The target was TusB, a sulfurtransferase complex subunit from Gammaproteobacteria.

Target sequence: MSSFDTLHILNKSPEHPRAAQCLDLLSEGDALLLTENGVLLLSAGSLPAIGKVFALSPDVSARGVGNMVGNATLVGFGDMVSLSLQARRVISW

Starting antibody Fv, numbered sequentially along each chain: VH: QVQLVQSGAEVKKPGASVKVSCKAFGYTFTNYWMHWVRQAPGQGLEWVGWIDPSNGNTKYAQKFQGRVTMTRDTSISTAYMELSRLRSDDTAVYYCARGIGPDEDWHLGVWGQGTMVTVSS VL: DIQMTQSPSSVSASVGDRVTIACRASQDIFLFLNWYQQRPGKAPQLLIYAADNLQSGVPSRFSGSGSGTDFTLTINSLQPEDFATYYCQQYFSNPMTFGGGTKLEIK

Co-folded model of the target and the binder:
């Protein structure tokens, strides 16, 4: 059985219109995976209360936001593949 | 060969501080987070926190917040953990540990030999 | 904090036996679980990461399975060097937490 309805992969910074669209679409049973500039959402203090939040560890380290992870789960590339397989569908933003 | 070598055993009194070192060999020190994990005698493992040596950022388990400070010196590839206001229940072996790859920080594949810290009056 | 409960707390077995060790998380941790071996007087060593991935250099007699809340470490054809304590560890949520350990004694 799928662990998530939708895995949303967000690589856009918090100021990008696609980031706001992604967060607006996030619902119960979804997961959010922050990659590339999307990990800057950790420092913006605007993590969603709904869904499970993951962040790609190399991108977090590269942008110096590791101490702001909060309730988000840090994952590697292997974990990213596993999360994609556990979702009914994947949306890249 | 990838290796982490820790400083020697310490005996401290309650209220004192201890600073444990962890010197890295055989890899690029700044590419990997360094974790600290402790183990009280006869007990299990407890995560203390991590430091990202590339920028000095840290995250501590809540129970140690305010008493632990993790630092590093990139010129000598060494991480440090300092624990203050020591109590008898801080008696433990303290390990530094590194992930198996630069994108696999949570799978602790390389461990130091451990540093015994004994807190007794 | 996510509590990790291991069972049994200890087990005695003979060389050549098959041993299974269970680990239960207090909430869904998906596949975000590692297994470590700690021999007496030594630092822990990673055996299995992300539930079922064998760490480099670990003998193939070790395997991991499970997802969600229930996980198993299996040792096939137990060897004398497998005398140790085994820990599971979740990395789904801060703080990362370890199980209480399972001590494997060789008869």
């Amino acid at each position: 059985m799928s662990s998530f309805d939708t895995l949303h992969i967000l690589n856009k910074s918090p100021e990008h219109p696609r980031a706001a669209q992604c967060l607006d679409l996030l619902s119960e049973g979804d997961a959010l995976l922050l990659t590339e500039n999307g990990v800057l959402l950790l420092s913006a203090g605007s993590l969603p209360a709904i869904g499970k939040v993951f962040a790609l560890s190399p991108d977090v380290s590269a942008r110096g936001v590791g101490n702001m992870v909060g309730n988000a789960t840090l994952v590697g590339f292997g974990d990213m593949v596993s999360l994609s397989l556990q979702a009914r569908r994947v949306i890249s933003w | 060969q990838v290796q982490l070598v820790q400083s020697g055993a310490e005996v401290k009194k309650p209220g004192a501080s201890v600073k444990v070192s962890c010197k890295a060999f055989g890899y690029t020190f700044t590419n990997y987070w360094m974790h600290w994990v402790r183990q009280a005698p006869g007990q299990g493992l407890e995560w203390v926190g991590w430091i990202d040596p590339s920028n000095g950022n840290t995250k501590y388990a809540q129970k140690f917040q305010g008493r632990v400070t993790m630092t590093r010196d990139t010129s000598i590839s060494t991480a440090y953990m300092e624990l203050s206001r020591l109590r008898s229940d801080d008696t433990a072996v303290y390990y530094c540990a590194r992930g198996i790859g630069p994108d696999e920080d949570w799978h602790l594949g390389v461990w130091g030999q451990g540093t015994m810290v004994t807190v007794s009056s | 904090d996510i509590q990790m409960t291991q069972s049994p707390s200890s087990v005695s077995a003979s060389v050549g036996d098959r041993v299974t060790i269970a680990c239960r998380a207090s909430q869904d941790i998906f596949l975000f679980l590692n297994w470590y071996q700690q021999r007496p007087g030594k630092a822990p060593q990673l055996l299995i990461y992300a539930a079922d991935n064998l760490q480099s250099g670990v003998p193939s007699r070790f395997s991991g399975s499970g997802s969600g809340t229930d996980f198993t470490l299996t040792i096939n054809s137990l060897q004398p060097e497998d005398f140790a304590t085994y820990y599971c560890q979740q990395y789904f949520s801060n703080p990362m937490t370890f199980g209480g350990g399972t001590k494997l004694e060789i008869k």

All complex structures were predicted, and every effect on binding was judged by scoring those computed interfaces, not by measurement.

In the first round, the change H:N57Y was predicted to weaken binding greatly (H: and L: mark the antibody's heavy and light chains; target residues have no prefix). H:Asn57, in CDR-H2, had formed a hydrogen bond to the backbone of target Gly64. The tyrosine variant could not be placed reliably on TusB, perhaps because a large ring did not fit where a short amide had approached the main chain. The starting design remained the parent sequence.

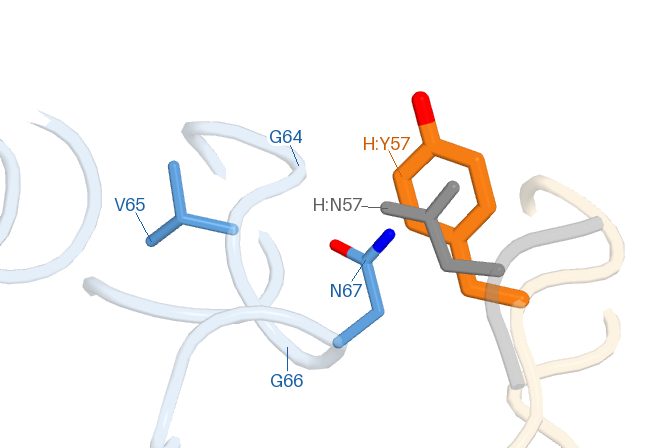
H:N57Y beside target Gly64, Val65, Gly66 and Asn67, with the old side chain gray, the new one orange and target residues blue. The close-ups each come from a single predicted structure, whose polar contacts are dashed; the description keeps to bonds found in a majority of the models.

With L:L31F in round two, predicted binding was much stronger. The CDR-L1 leucine had only grazed target Ser82 and Gln86, whereas phenylalanine lay against Asp79, Ser82, Leu83 and Gln86, along one face of a helix. The broad ring probably covered a surface that leucine could scarcely reach. Elsewhere, H:Trp33 gained contact with Ser57, and H:Ser54 and H:Asn55 formed hydrogen bonds to Ser61. This variant became the parent sequence.

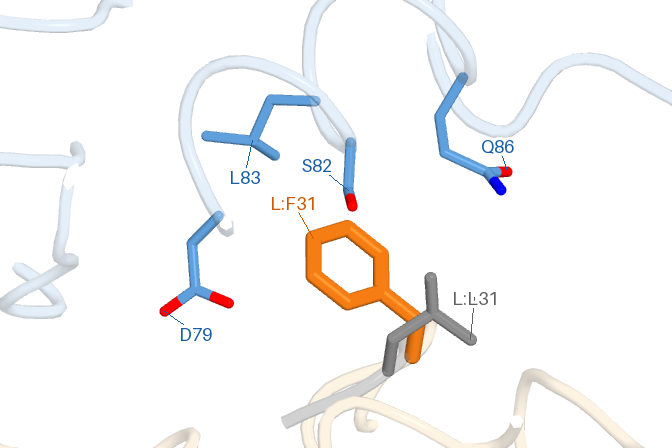
L:L31F with target Asp79, Ser82, Leu83 and Gln86.

Round three combined H:S54N/L:F31Y, and predicted affinity was lower. In CDR-H2, H:Asn54 lost the serine's hydrogen bond to target Ser61. L:Tyr31 gained one to Asp79 but gave up the contact with nonpolar Leu83, and the CDR-H3 contacts around target Phe77 and Gly78 were rearranged. Because the changes came together, neither could be blamed alone, and neither was kept.

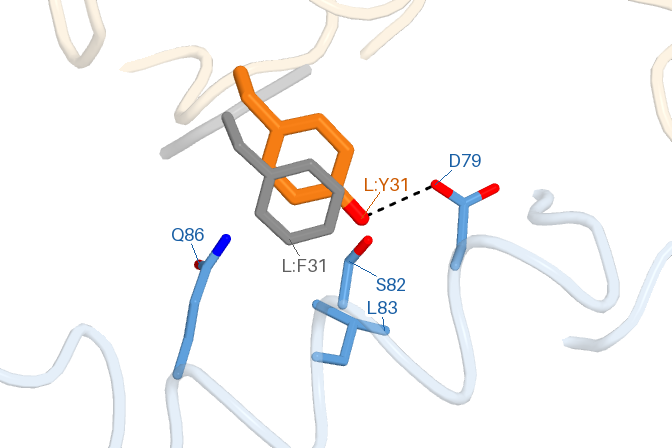
L:F31Y with target Asp79, Ser82, Leu83 and Gln86.

The fourth round, H:D52S, was expected to reduce affinity sharply. H:Asp52 in CDR-H2 had been hydrogen-bonded to Ser61, on a target helix, and its replacement left no dependable model of the complex. Serine can also form hydrogen bonds, but it is shorter and uncharged, and may have been unable to stand in for the carboxylate.

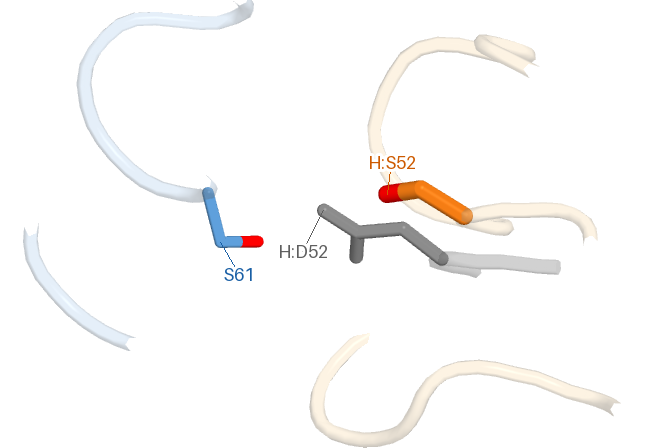
H:D52S beside target Ser61.

Predicted binding was far weaker after L:F31I in round five. The phenylalanine had spanned the target helix from Asp79 to Gln86; with isoleucine, the antibody's position became uncertain. Hydrophobicity alone therefore seemed insufficient. Isoleucine branches close to the backbone and, like the original leucine, lacks the reach and flat face of a ring.

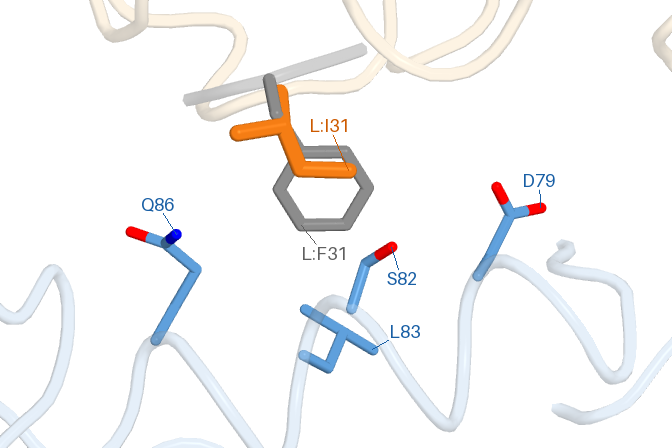
L:F31I with target Asp79, Ser82, Leu83 and Gln86.

In round six, the neighboring change L:F32S gave much lower predicted affinity. L:Phe32 had rested against target Phe54, Thr73, Val75 and Leu83, a largely nonpolar patch where strands met a helix. No trustworthy arrangement emerged for the serine variant. A small polar side chain would presumably have left that patch uncovered, forfeiting the benefit of shielding it from water.

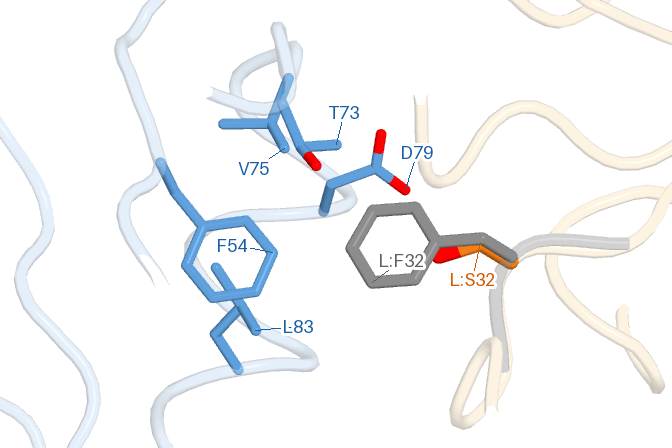
L:F32S laid onto the earlier design's pose, with target Phe54, Thr73, Val75, Asp79 and Leu83.

Round seven introduced H:D52N, which was predicted to weaken binding severely. Asparagine nearly matches aspartate in size, yet the complex could no longer be modelled with confidence. The amide removes the charge and replaces an accepting oxygen with a donor group, which suggested that the bond to target Ser61, or the loop shape supporting it, depended on the carboxylate itself.

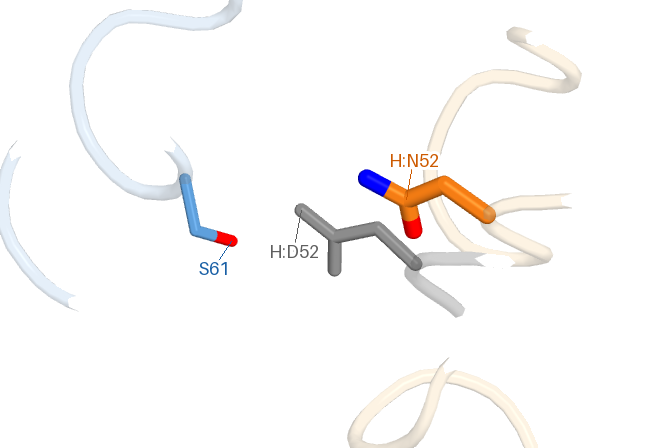
H:D52N beside target Ser61.

For L:F31D, in round eight, predicted affinity was far lower. The ring that had covered the target helix was gone, and no reliable contacts could be assigned to its replacement. Aspartate offers little nonpolar surface to Leu83, and in the parent's arrangement it would have brought a negative charge near target Asp79. Either effect could have contributed.

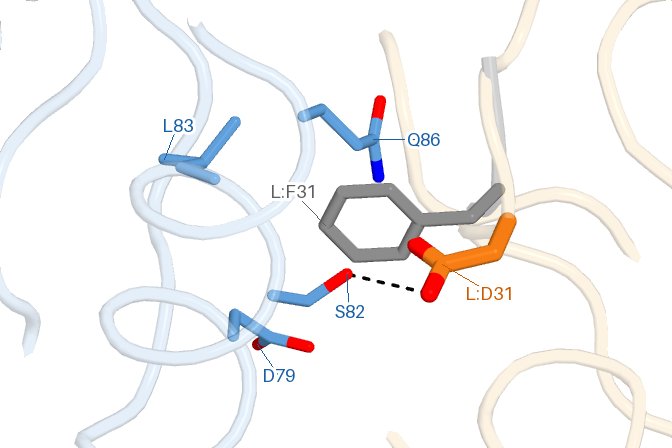
L:F31D with target Asp79, Ser82, Leu83 and Gln86.

H:W33T, the change in round nine, was expected to reduce affinity greatly. The CDR-H1 tryptophan had touched target Ser57, Ser61 and Leu74, bridging a helix and a strand. Threonine made no consistent contact with TusB, and the hydrogen bond from H:Ser54 to Ser61 also disappeared. The small side chain was probably unable to fill the space between the two proteins.

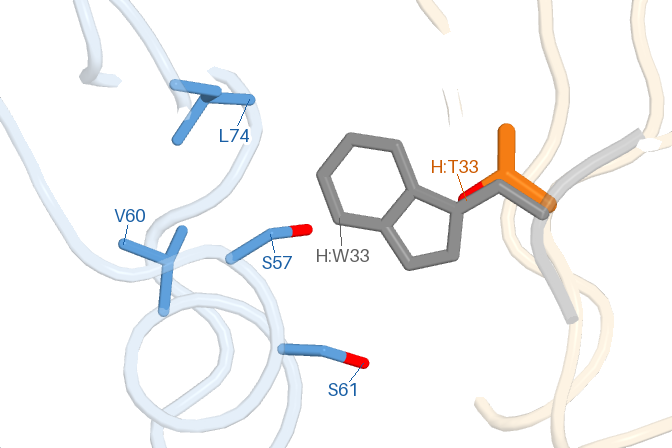
H:W33T with target Ser57, Val60, Ser61 and Leu74.

In round ten, H:D52L made predicted binding much weaker. Leucine branches much as aspartate does, but its side chain cannot accept a hydrogen bond from target Ser61. The variant had no well-defined placement, so its contacts could not be read, although the result fitted a need for aspartate's chemistry as well as its outline.

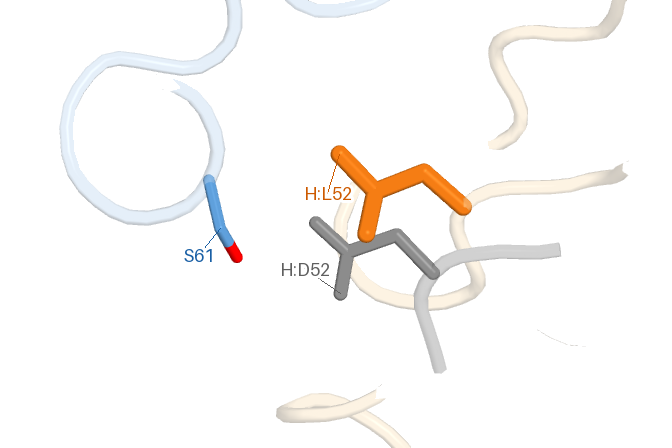
H:D52L beside target Ser61.

Predicted affinity was far lower with H:D52F in round eleven. The ring lay against target Ser61 and Gly66 in place of the hydrogen bond, and the antibody shifted on TusB. Although the light chain gained contacts with Ser2 and Lys52, H:Trp33 lost Ser57 and Ser61, and H:Trp50 lost Gly66. The added bulk appeared to make its own contacts at its neighbors' expense.

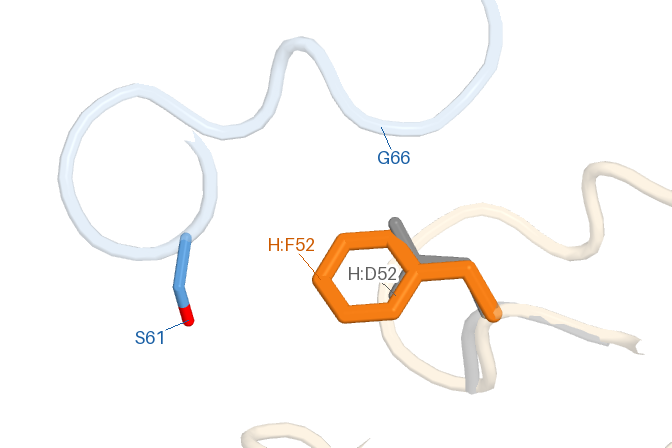
H:D52F with target Ser61 and Gly66, the old binder laid onto the new pose.

Round twelve brought H:S54K, which was predicted to strengthen binding. Serine had formed a hydrogen bond to target Ser61, while lysine only brushed that residue, so the contacts did not explain the gain. The result did suggest that this bond was dispensable, and that its loss alone was unlikely to account for round three. The variant, carrying H:S54K/L:L31F, became the parent sequence.

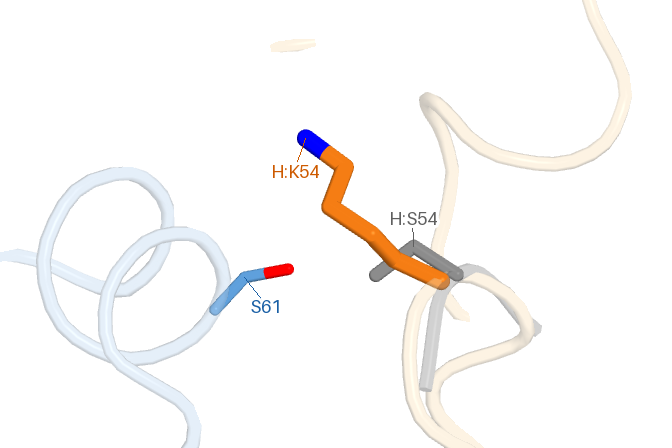
H:S54K beside target Ser61.

With L:F31Q in round thirteen, predicted binding was weaker. Glutamine formed a hydrogen bond to target Gln86 but surrendered the ring's broad contact with the helix. Nearby, L:Asp28 gained a hydrogen bond to Ser2, and L:Phe30 exchanged contact with Ser3 for Ser2. Such polar bonds compete with water, and apparently did not repay the lost packing.

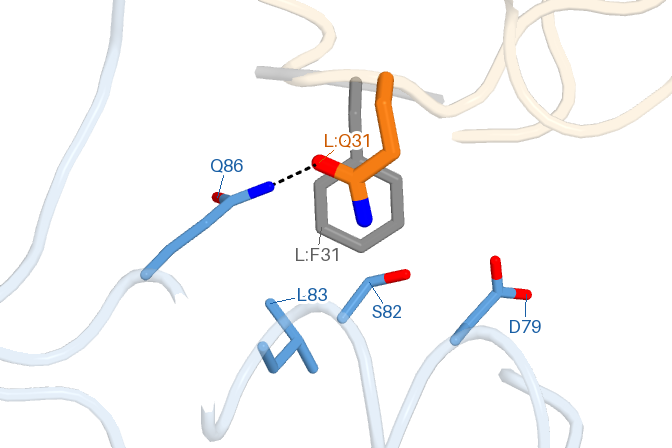
L:F31Q with target Asp79, Ser82, Leu83 and Gln86.

The paired changes of round fourteen, H:W33Y/H:D105I, were expected to enhance affinity. H:Tyr33 kept the tryptophan's contacts with target Ser61 and Leu74, though not Ser57. In CDR-H3, H:Asp105 had hardly reached Ser57, whereas isoleucine settled against Leu74, a natural partner for a nonpolar side chain. H:Lys59 gained a hydrogen bond to the Gly70 backbone, and H:Trp106 lost its hold on Ser57. H:Asp103 traded a main-chain hydrogen bond with Phe77 for one with Ser57 and also met Gly76. Better burial of Leu74 was a plausible explanation, but neither change was tested alone. Both entered the parent sequence.

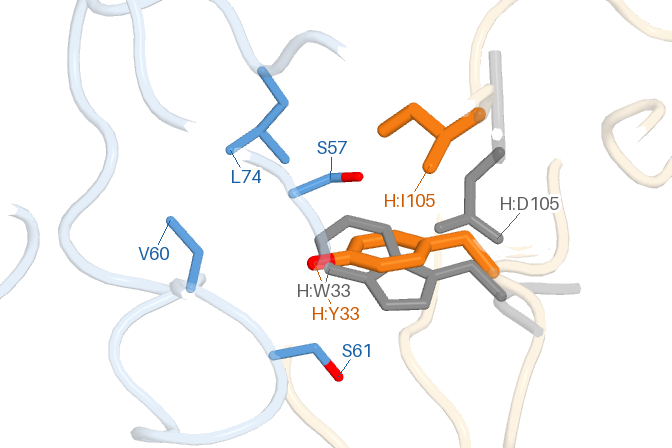
H:W33Y/H:D105I with target Ser57, Val60, Ser61 and Leu74.

In round fifteen, L:D28Q left predicted affinity about the same. The CDR-L1 aspartate had been hydrogen-bonded to target Ser2, and glutamine merely skimmed Met1 and Ser2. Chain ends are often mobile and exposed, which may be why this bond counted for little. The parent sequence kept its aspartate.

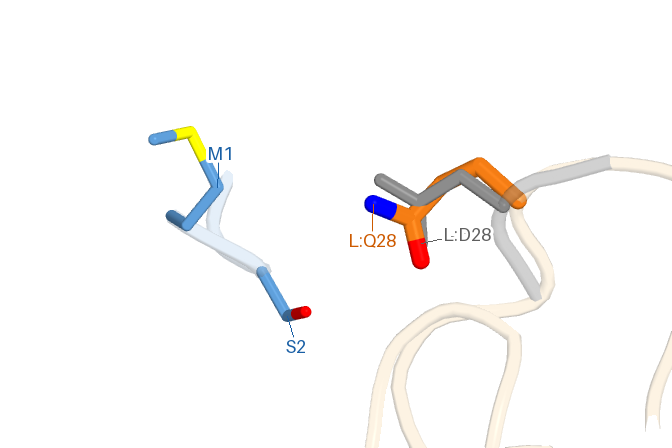
L:D28Q beside target Met1 and Ser2.

L:F31S was predicted to weaken binding in round sixteen. Where phenylalanine had covered target Asp79, Ser82, Leu83 and Gln86, serine made only a glancing contact with Gln86, again pointing to the value of the ring. The penalty was smaller than those seen earlier with isoleucine or aspartate, so an awkward shape or charge may have cost more than missing contact alone.

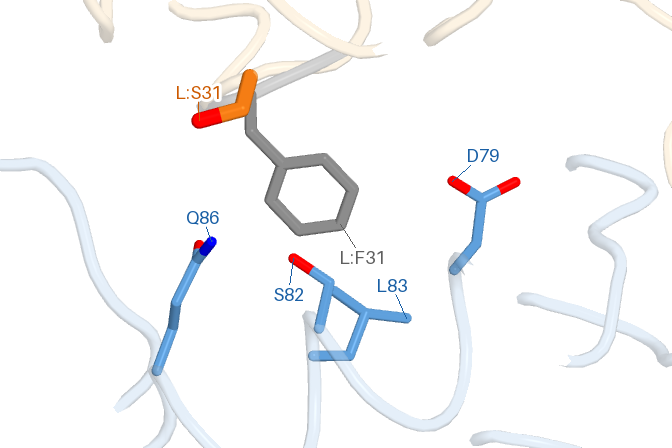
L:F31S with target Asp79, Ser82, Leu83 and Gln86.

Predicted binding was essentially unchanged by H:N55D in round seventeen. The CDR-H2 asparagine had formed a hydrogen bond to the backbone of target Ser61. Aspartate, which lacks the amide donor, had only marginal contact with Ser61 and Gly64, and H:Tyr33 also lost touch with Ser61. These interactions seemed to contribute little on balance, and the change was not carried forward.

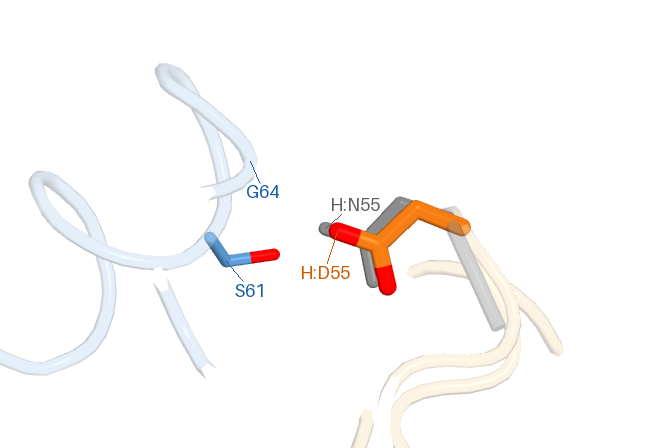
H:N55D beside target Ser61 and Gly64.

Round eighteen, L:F30Y, made no appreciable difference to predicted affinity. At this CDR-L1 position, both rings lay against target Ser2, Ser3 and Phe4. The shared aromatic surface probably supplied the contact, with the hydroxyl tolerated but adding nothing evident. The parent sequence retained phenylalanine.

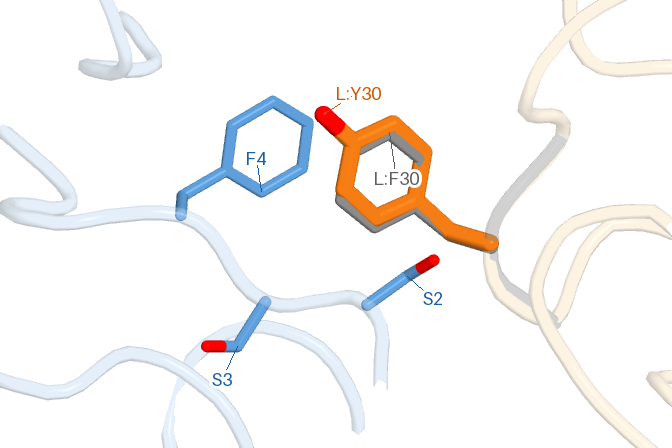
L:F30Y with target Ser2, Ser3 and Phe4.

The best design overall was the parent sequence established in round fourteen. It differed from the start by H:W33Y/H:S54K/H:D105I/L:L31F, its interface was modelled with confidence, and its predicted binding was much stronger.

Its sequence was: VH: QVQLVQSGAEVKKPGASVKVSCKAFGYTFTNYYMHWVRQAPGQGLEWVGWIDPKNGNTKYAQKFQGRVTMTRDTSISTAYMELSRLRSDDTAVYYCARGIGPDEIWHLGVWGQGTMVTVSS VL: DIQMTQSPSSVSASVGDRVTIACRASQDIFFFLNWYQQRPGKAPQLLIYAADNLQSGVPSRFSGSGSGTDFTLTINSLQPEDFATYYCQQYFSNPMTFGGGTKLEIK

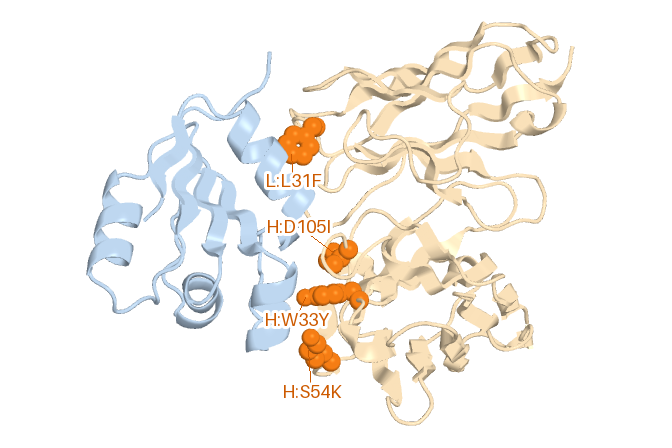
The whole final complex, with TusB pale blue, the antibody pale orange and the side chains that differ from the start as orange spheres.

Taken together, the predictions favored aromatic packing from the light chain and precise polar contacts from the heavy chain. Phenylalanine was preferred at L:31, against the target helix from Asp79 to Gln86, and at L:32, over Phe54, Val75 and Leu83. In CDR-H2, the favored residues were aspartate at H:52, bonded to Ser61, and a compact asparagine at H:57, bonded to the Gly64 backbone. Target Leu74 was best served by an aromatic residue at H:33, with tyrosine there and isoleucine at H:105 favored as a pair. Lysine was preferred at H:54 for no visible reason. H:Trp50, H:Asp103, H:Trp106, L:Tyr91 and L:Phe92 also lined the modelled interface but were never varied.

The predictions tolerated conservative changes at L:28, L:30 and H:55. They argued against aliphatic, acidic or small polar residues at L:31, against shrinking the rings at L:32 or H:33 to small polar side chains, against a bulky ring at H:57, and against every tested replacement of H:Asp52, even the closely related asparagine.